# Tuning a nanobody against a bacterial sugar transferase domain protein

The nanobody in this tutorial covers an exposed strand and parts of the neighboring helices on a bacterial nucleotide-diphospho-sugar transferase domain-containing protein. This surface offers backbone groups for hydrogen bonding, aromatic and aliphatic side chains for packing, and positively charged lysines.

Target sequence: MEFPLLISFYTKNTIYEKEIEDLVASCKALQLELYVEGRADLGSWEYNCCQKPLFILECLEKFKRPLLWVDADAMILKKPPFIFGDIDLAIYFNNFQNKLARTGTIYLRPTQETLRFVKLWHETCQGKIIRKEEFPYPDQTVFSELLYANRDLKIGQLPIQYTQVFDKDLLPFENSCIIHFQSSRTALMDPIFWKHLSGKELKLMRMEVSQNLR

Starting nanobody: QVQLVESGGGLVQAGGSLRLSCAASGRTSSIKVMGWFRRAPGKEREFVATIDWSDGSTFYTDSVKGRFTISRDHAKNTVSLQMNSLRPEDTAVYYCAATDHYSLGSKDPGWDYWGQGTRVTVSA

Modelled complex:
């Protein structure tokens, strides 16, 4: 089974420009194919986050092969298998009380149903979520709402090891494949978002993980 | 706005060597990756090798590992491909490519700039 093309983008002239170097280095260490673009800052974190579905749609149309989206602040620790039957895309659902899908890692097949869903995700994200001012994870909220309303999309479940949030999931790093450091919590420089770790602590954890891969 | 010019192609006997060179000019400061692709007669263009412009790390397609070496020269804005132990199946037009993106081992659509190509013929 061919490993999917790893895709991401980062916002130029932001903290993500430095963070993407760690993702790229982790892919190099595992000799993974990747495609990562730098994109212009649209003036707010919400608008920049809503560019994610557009980028994914463009890549699906451009490459016409299975893709693996990861957020720019992720690192790949191990090469995870993607073994699925007849699905359009796969994502992690938290099955306990949380209806929210984790859009930090998404496996996508270039099916007609996938393209239609991602296009709707993009259009909805631009039109509705901005006017409703949903600051935490606006792309993720829209994705999850559309996913629950959809009847045609064949959805696979990703294991937690494919989308571990570094300081929230009770999974040792040695047992994980893809770790998300959620650098938006530092990039916003908002005390409400970043009450538990300093930017220095996060950077040290990222450096330790990066060094172990190199 | 980035121009790539290849040189060094030609005719060589099997077992021989050639060195290809690619000079980049124009707005080269944003280039992140350079590489080589090739198109054999009747086939689609395929990936050969890439080099990260800043740290020099390399990536090769399996069929050329151990025989081809990609290298860079920052002062001349050039990338080179040393091709050793050449085989008739290496016969192709070789293209230099560059991109402002991190595009490692990826196929044609992920690359922004292309040269016109240089022909390599390996005779039996």
């Amino acid at each position: 089974m061919e490993f999917p093309l790893l895709i991401s983008f980062y916002t130029k002239n932001t903290i993500y420009e430095k963070e993407i170097e760690d993702l790229v280095a982790s892919c190099k260490a595992l000799q993974l194919e990747l495609y990562v673009e730098g994109r212009a800052d649209l003036g707010s974190w919400e608008y920049n986050c809503c560019q994610k579905p557009l980028f994914i749609l463009e890549c699906l149309e451009k490459f016409k092969r299975p893709l693996l989206w990861v957020d720019a602040d992720a690192m790949i620790l191990k090469k995870p298998p993607f073994i699925f039957g007849d699905i359009d895309l796969a994502i992690y659902f938290n099955n306990f009380q949380n209806k929210l899908a984790r859009t930090g890692t998404i496996y996508l097949r270039p099916t007609q149903e996938t393209l239609r869903f991602v296009k709707l995700w993009h259009e909805t994200c631009q039109g509705k979520i901005i006017r409703k001012e949903e600051f935490p994870y606006p792309d993720q909220t829209v994705f999850s709402e559309l996913l629950y309303a959809n009847r045609d999309l064949k959805i696979g479940q990703l294991p937690i090891q494919y989308t571990q949030v570094f300081d929230k999931d009770l999974l040792p790093f040695e047992n994980s494949c893809i770790i998300h450091f959620q650098s938006s919590r530092t990039a916003l420089m908002d005390p409400i978002f970043w009450k538990h770790l300093s930017g220095k602590e996060l950077k040290l954890m990222r450096m330790e993980v990066s060094q172990n891969l190199r | 706005q980035v121009q790539l010019v290849e040189s060094g192609g030609g005719l060589v006997q099997a077992g021989g060597s050639l060195r290809l060179s690619c000079a980049a000019s124009g707005r080269t400061s944003s280039i992140k990756v350079m590489g080589w692709f090739r198109r054999a007669p009747g086939k689609e263009r395929e990936f050969v090798a890439t080099i990260d412009w800043s740290d020099g790390s390399t990536f090769y397609t399996d069929s050329v590992k151990g025989r081809f070496t990609i290298s860079r020269d920052h002062a001349k804005n050039t990338v080179s491909l040393q091709m050793n132990s050449l085989r008739p199946e290496d016969t192709a037009v070789y293209y230099c490519a560059a991109t402002d993106h991190y595009s490692l081992g990826s196929k044609d659509p992920g690359w922004d700039y292309w040269g016109q190509g240089t022909r390599v013929t390996v005779s039996a």

The binder's CDR2 loop gathers around target Lys28, with salt bridges from Asp52 and Asp55 and a hydrogen bond from Ser57. Its CDR3 loop follows the strand, where binder Tyr102 and Leu104 pair with the backbone of target Val36 and Leu34, respectively. Binder His101 lies against target Tyr35 and Glu37, and binder Pro109 against target Lys62 and Phe63.

All structures are computed, and every shift in binding reflects how a structure prediction model rates the variant's interface, with nothing measured. Each variant changes the baseline, meaning the best nanobody so far, and is compared with it.

## 1. Positions 104, 106 and 109

Changing leucine 104 to threonine, serine 106 to arginine and proline 109 to leucine is expected to give a much weaker binder. In the baseline, Leu104 rests against target Lys28 and Leu34, Pro109 covers target Lys62 and Phe63, and Ser106 only grazes the surface. The variant cannot be placed reliably, so its contacts offer no explanation.

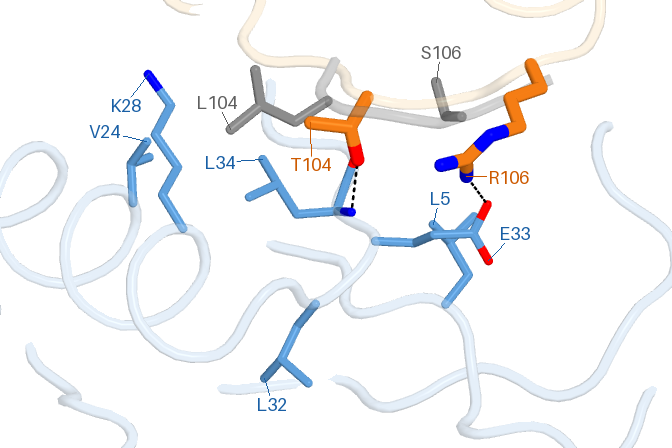
Leucine 104 to threonine and serine 106 to arginine, with old side chains in gray, new ones in orange, and target residues including Lys28, Glu33 and Leu34 in blue. The close-ups each come from a single predicted structure, whose polar contacts are dashed; some don't hold up in repeat predictions, and the text doesn't count them.

## 2. Positions 57, 104 and 105

With serine 57 to aspartate, leucine 104 to tyrosine and glycine 105 to histidine, predicted affinity is lower. The changes replace a hydrogen bond partner of target Lys28 and put two rings beside the target strand. Crowding is plausible, but there is no dependable pose to confirm it.

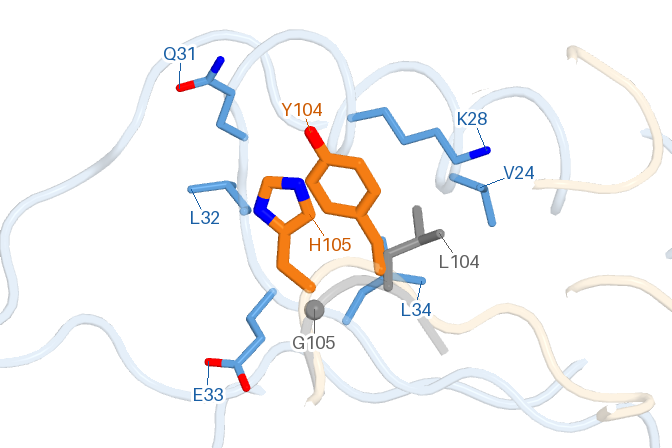
Leucine 104 to tyrosine and glycine 105 to histidine, near target Lys28, Glu33 and Leu34.

## 3. Positions 102, 104 and 106

The combination of tyrosine 102 to tryptophan, leucine 104 to valine and serine 106 to tyrosine is computed to be unfavorable. Baseline Tyr102 sits against target Val24 and Val36, and both it and Leu104 bond to the strand's backbone. Reshaping both may disturb that pairing, although the variant's placement is too uncertain to tell.

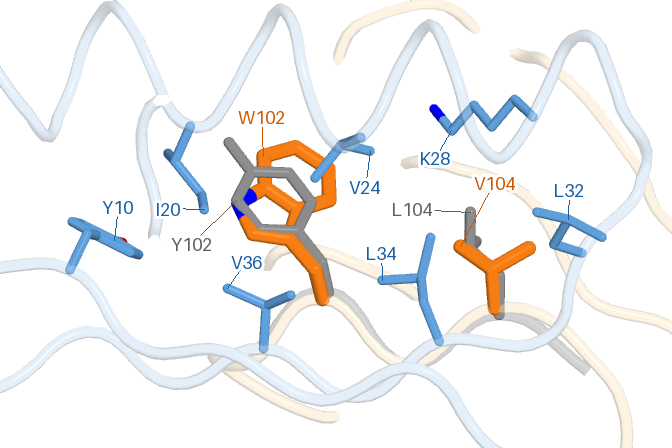
Tyrosine 102 to tryptophan and leucine 104 to valine, with target Tyr10, Val24, Leu34 and Val36.

## 4. Positions 57, 104 and 110

Together, serine 57 to aspartate, leucine 104 to phenylalanine and glycine 110 to alanine are expected to hurt. Gly110 lies lightly against target Tyr35 and Phe63, where even a methyl group might be awkward, and phenylalanine needs more room than leucine. No clear binding geometry emerges, so the cause remains open.

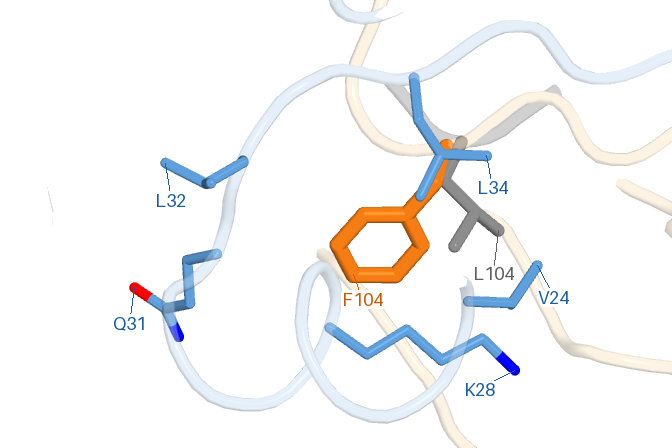
Leucine 104 to phenylalanine, beside target Val24, Lys28 and Leu34.

## 5. Positions 104, 105 and 109

Changing leucine 104 to threonine, glycine 105 to alanine and proline 109 to alanine is expected to give a stronger binder. Thr104 gives up leucine's packing but keeps the backbone bond to target Leu34, and its hydroxyl adds a hydrogen bond to that same backbone. Ala105 also pairs with target Leu34, whereas glycine only brushed target Glu33. Ala109 preserves proline's contacts.

Elsewhere, binder Tyr102 reaches target Tyr10, and binder Ser106 hydrogen bonds to target Glu33. The loop appears better seated on the strand, and all three changes enter the baseline.

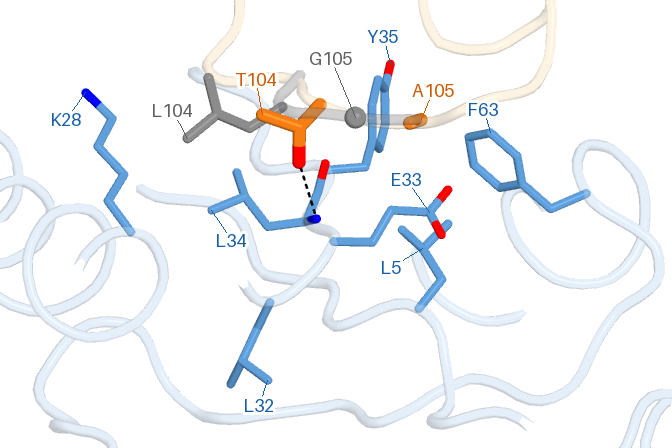
Leucine 104 to threonine and glycine 105 to alanine, along target Leu32, Glu33, Leu34 and Tyr35.

## 6. Positions 52, 57 and 110

A variant with aspartate 52 to tyrosine, serine 57 to tyrosine and glycine 110 to phenylalanine is far less likely to bind, by the model. It removes a charge that pairs with target Lys28, replaces that lysine's serine partner, and adds a ring near target Tyr35 and Phe63. Without a trustworthy pose, lost charge pairing and excess bulk are both possible causes.

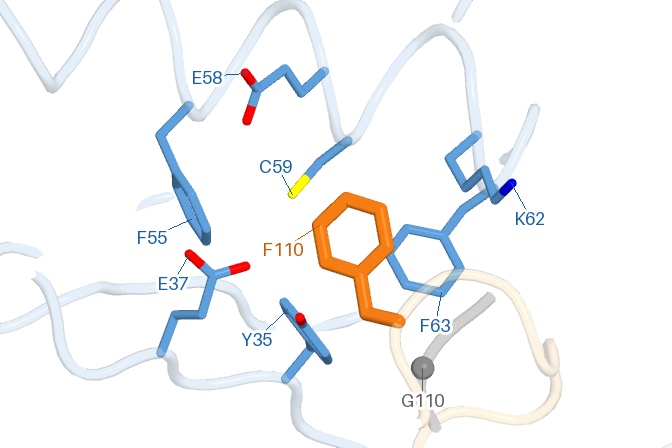
Glycine 110 to phenylalanine, among target Tyr35, Phe55, Lys62 and Phe63.

## 7. Position 105

Reverting alanine 105 to glycine lowers predicted affinity. The backbone bond to target Leu34 disappears, leaving a faint contact with target Glu33. This single change shows that alanine contributes in its own right, probably because it restricts the backbone and holds the loop in a suitable shape. Ala105 stays.

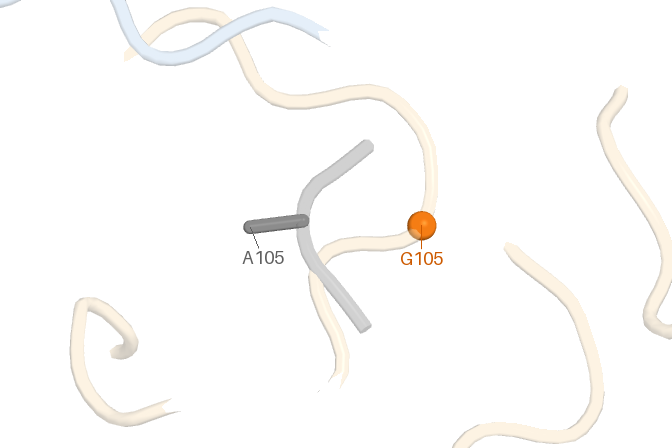
Alanine 105 to glycine, with the old binder laid onto the new pose and no target residue close enough to draw.

## 8. Positions 55, 105 and 106

Aspartate 55 to tryptophan, alanine 105 to isoleucine and serine 106 to valine are computed to be strongly unfavorable as a set. The new side chains cannot reproduce the salt bridge to target Lys28 or serine's hydroxyl bond to target Glu33. Hydrophobic groups may suit these charged partners poorly, though the model settles on no reliable arrangement.

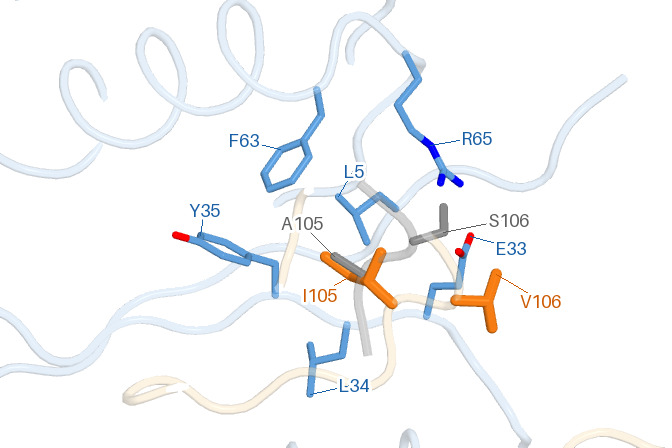
Alanine 105 to isoleucine and serine 106 to valine, near target Leu5, Glu33 and Leu34.

## 9. Position 107

Changing lysine 107 to serine is expected to help. The lysine leans on target Phe63, which serine hardly reaches, while binder Ser57 gains packing against target Lys28. In the starting design Lys107 lies near target Arg65, so relief of charge repulsion may outweigh the lost contact. Ser107 joins the baseline.

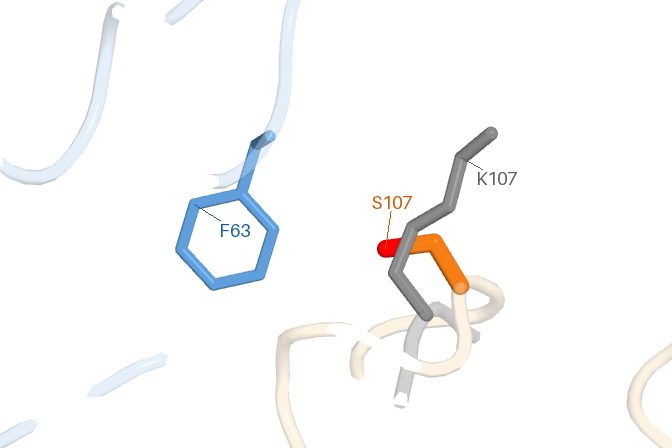
Lysine 107 to serine, beside target Phe63.

## 10. Positions 103, 109 and 111

Predicted affinity is higher with serine 103 to tyrosine, alanine 109 to leucine and tryptophan 111 to leucine. Tyr103 lies against target Tyr35, which serine only skimmed. Leu109 keeps the contact with target Phe63 and trades packing against target Lys62 for a hydrogen bond from its own backbone. Position 111 has no lasting target contact before or after.

Binder Thr104 now also nestles against target Lys28 and Leu34 and bonds to the backbone of target Leu32. In exchange, binder Ser57 and Phe59 lose packing, and binder Ser106 loses its backbone bond to target Glu33. The added aromatic contact is a plausible contributor, but no change is isolated. All three are carried forward.

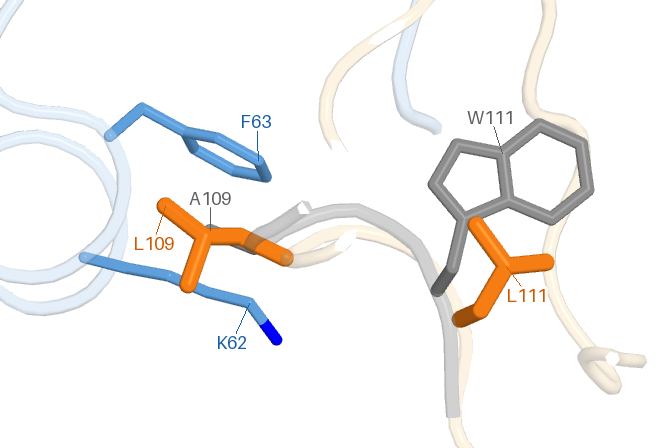
Alanine 109 to leucine and tryptophan 111 to leucine, with target Lys62 and Phe63.

## 11. Positions 57, 103 and 109

Serine 57 to glycine, tyrosine 103 to valine and leucine 109 to aspartate are together expected to hurt badly. Gly57 loses the hydrogen bond to target Lys28, while the smaller Val103 still meets target Tyr35. Asp109 keeps the backbone bond to target Lys62 but packs against that lysine instead of target Phe63, suggesting that a carboxylate is a poor partner for the ring.

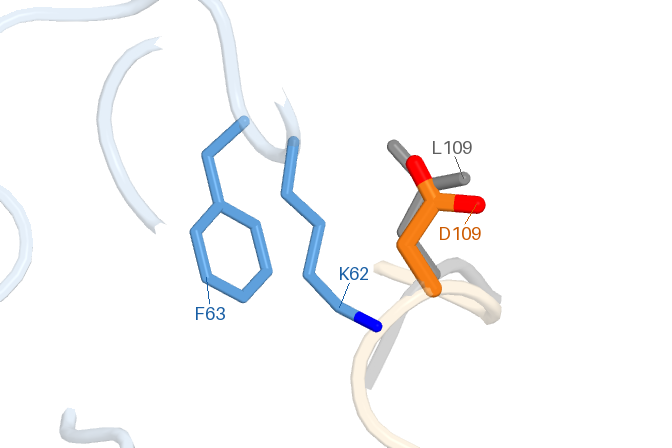
Leucine 109 to aspartate, next to target Lys62 and Phe63.

## 12. Position 106

Serine 106 to arginine leaves predicted affinity about the same. Either residue only grazes target Glu33, so the opposite charges form no salt bridge, and the baseline keeps serine. This variant contains all three changes from variant 1, which shows how much their effect depends on the rest of the loop.

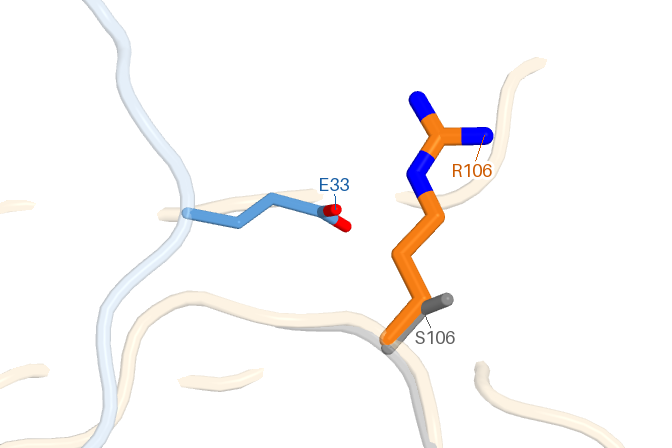
Serine 106 to arginine, near target Glu33.

## 13. Positions 55, 101 and 110

With aspartate 55 to tryptophan, histidine 101 to arginine and glycine 110 to valine, the nanobody is expected to be a far weaker binder. It gives up a salt bridge partner for target Lys28, replaces the ring lying on target Tyr35 and Glu37, and enlarges position 110. Any of these could matter, and the complex is too uncertain to separate them.

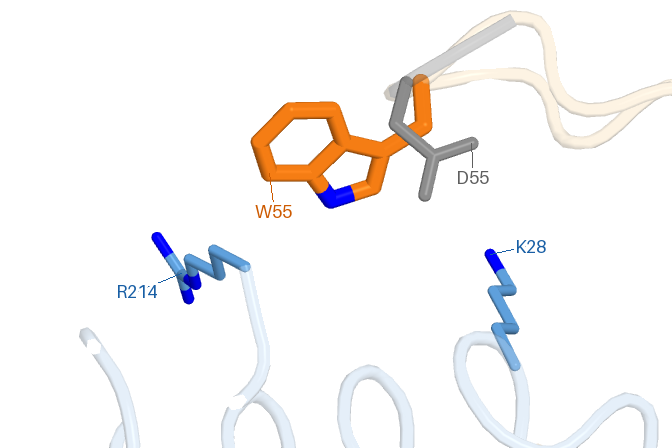
Aspartate 55 to tryptophan, with the variant laid onto the earlier design's pose near target Lys28 and Arg214.

## 14. Positions 101, 104 and 105

Changing histidine 101 to asparagine, threonine 104 to phenylalanine and alanine 105 to arginine makes binding much less likely, by the model. Asn101 retains histidine's packing and adds a hydrogen bond to target Tyr35. Phe104 still touches target Lys28 and Leu34 but loses every hydrogen bond to the backbone of target Leu32 and Leu34. Arg105 scarcely meets target Glu33, where alanine sat closely. The lost backbone bonds seem the likeliest cause.

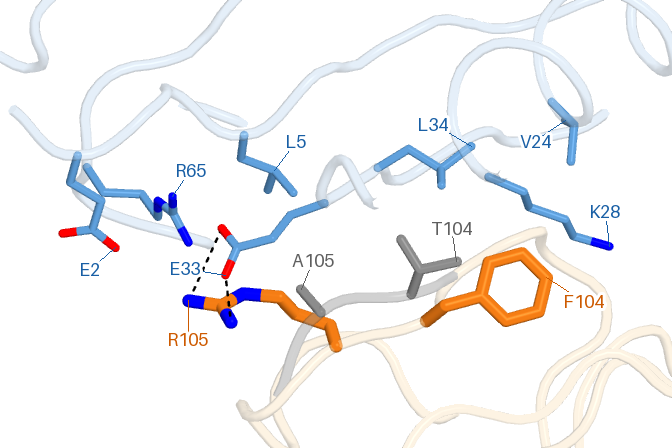
Threonine 104 to phenylalanine and alanine 105 to arginine, with target Lys28, Glu33 and Leu34.

## 15. Positions 57, 109 and 110

Predicted affinity is much lower with serine 57 to aspartate, leucine 109 to valine and glycine 110 to phenylalanine. In the baseline, Ser57 bonds to target Lys28, and Leu109 and Gly110 sit by target Phe63. A shorter side chain at 109 beside a ring at 110 may fit poorly, but no convincing pose is available to check this.

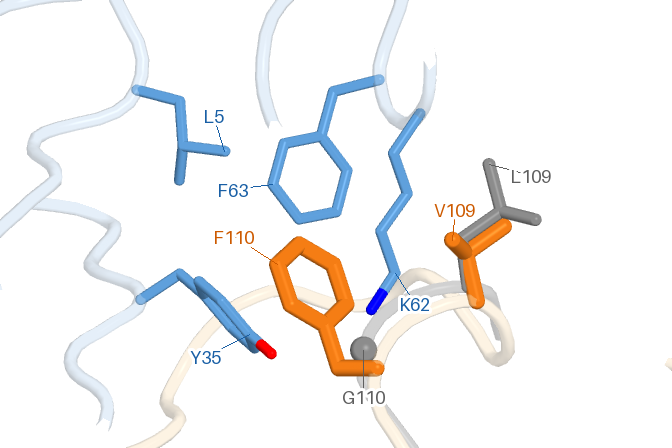
Glycine 110 to phenylalanine and leucine 109 to valine, near target Tyr35, Lys62 and Phe63.

## What this target wants from a binder

The best design is variant 10, which includes the changes from variants 5 and 9, with leucine replacing alanine at 109. Its interface is confidently modelled, and its predicted affinity is far higher than that of the starting nanobody.

Final nanobody: QVQLVESGGGLVQAGGSLRLSCAASGRTSSIKVMGWFRRAPGKEREFVATIDWSDGSTFYTDSVKGRFTISRDHAKNTVSLQMNSLRPEDTAVYYCAATDHYYTASSDLGLDYWGQGTRVTVSA

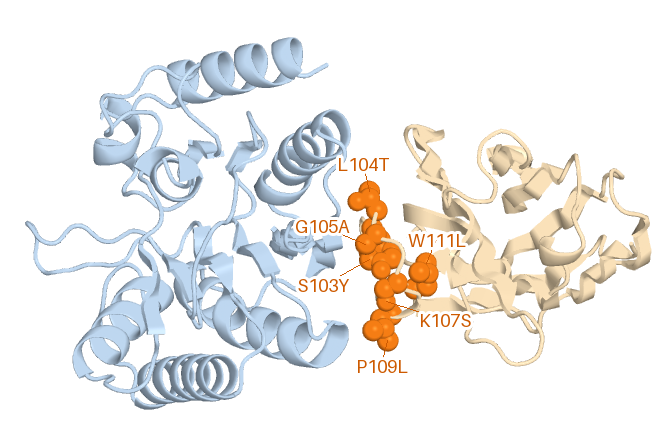
The final complex, with the target in pale blue, the binder in pale orange and side chains that differ from the start as orange spheres.

The predictions favor a CDR3 that hydrogen bonds along the target backbone from Leu32 to Val36. Binder Tyr102 and Thr104 carry this pairing, with a small hydroxyl-bearing side chain at 104 and alanine preferred to glycine at 105. Rings supply much of the packing: binder Tyr102 against target Tyr10, Ile20, Val24 and Val36, and binder His101 and Tyr103 against target Tyr35. The favored binder also has a nonpolar residue at 109 for target Phe63, serine over lysine at 107, and Asp52, Asp55 and Ser57 as acidic and polar partners for target Lys28.

The predictions disfavor variants with aromatic residues at binder position 104, bulky ones at 105, larger replacements for Gly110, or changes to the CDR2 trio. These cautions come from changes made in groups, so they are less certain than the preferences isolated at 105 and 107.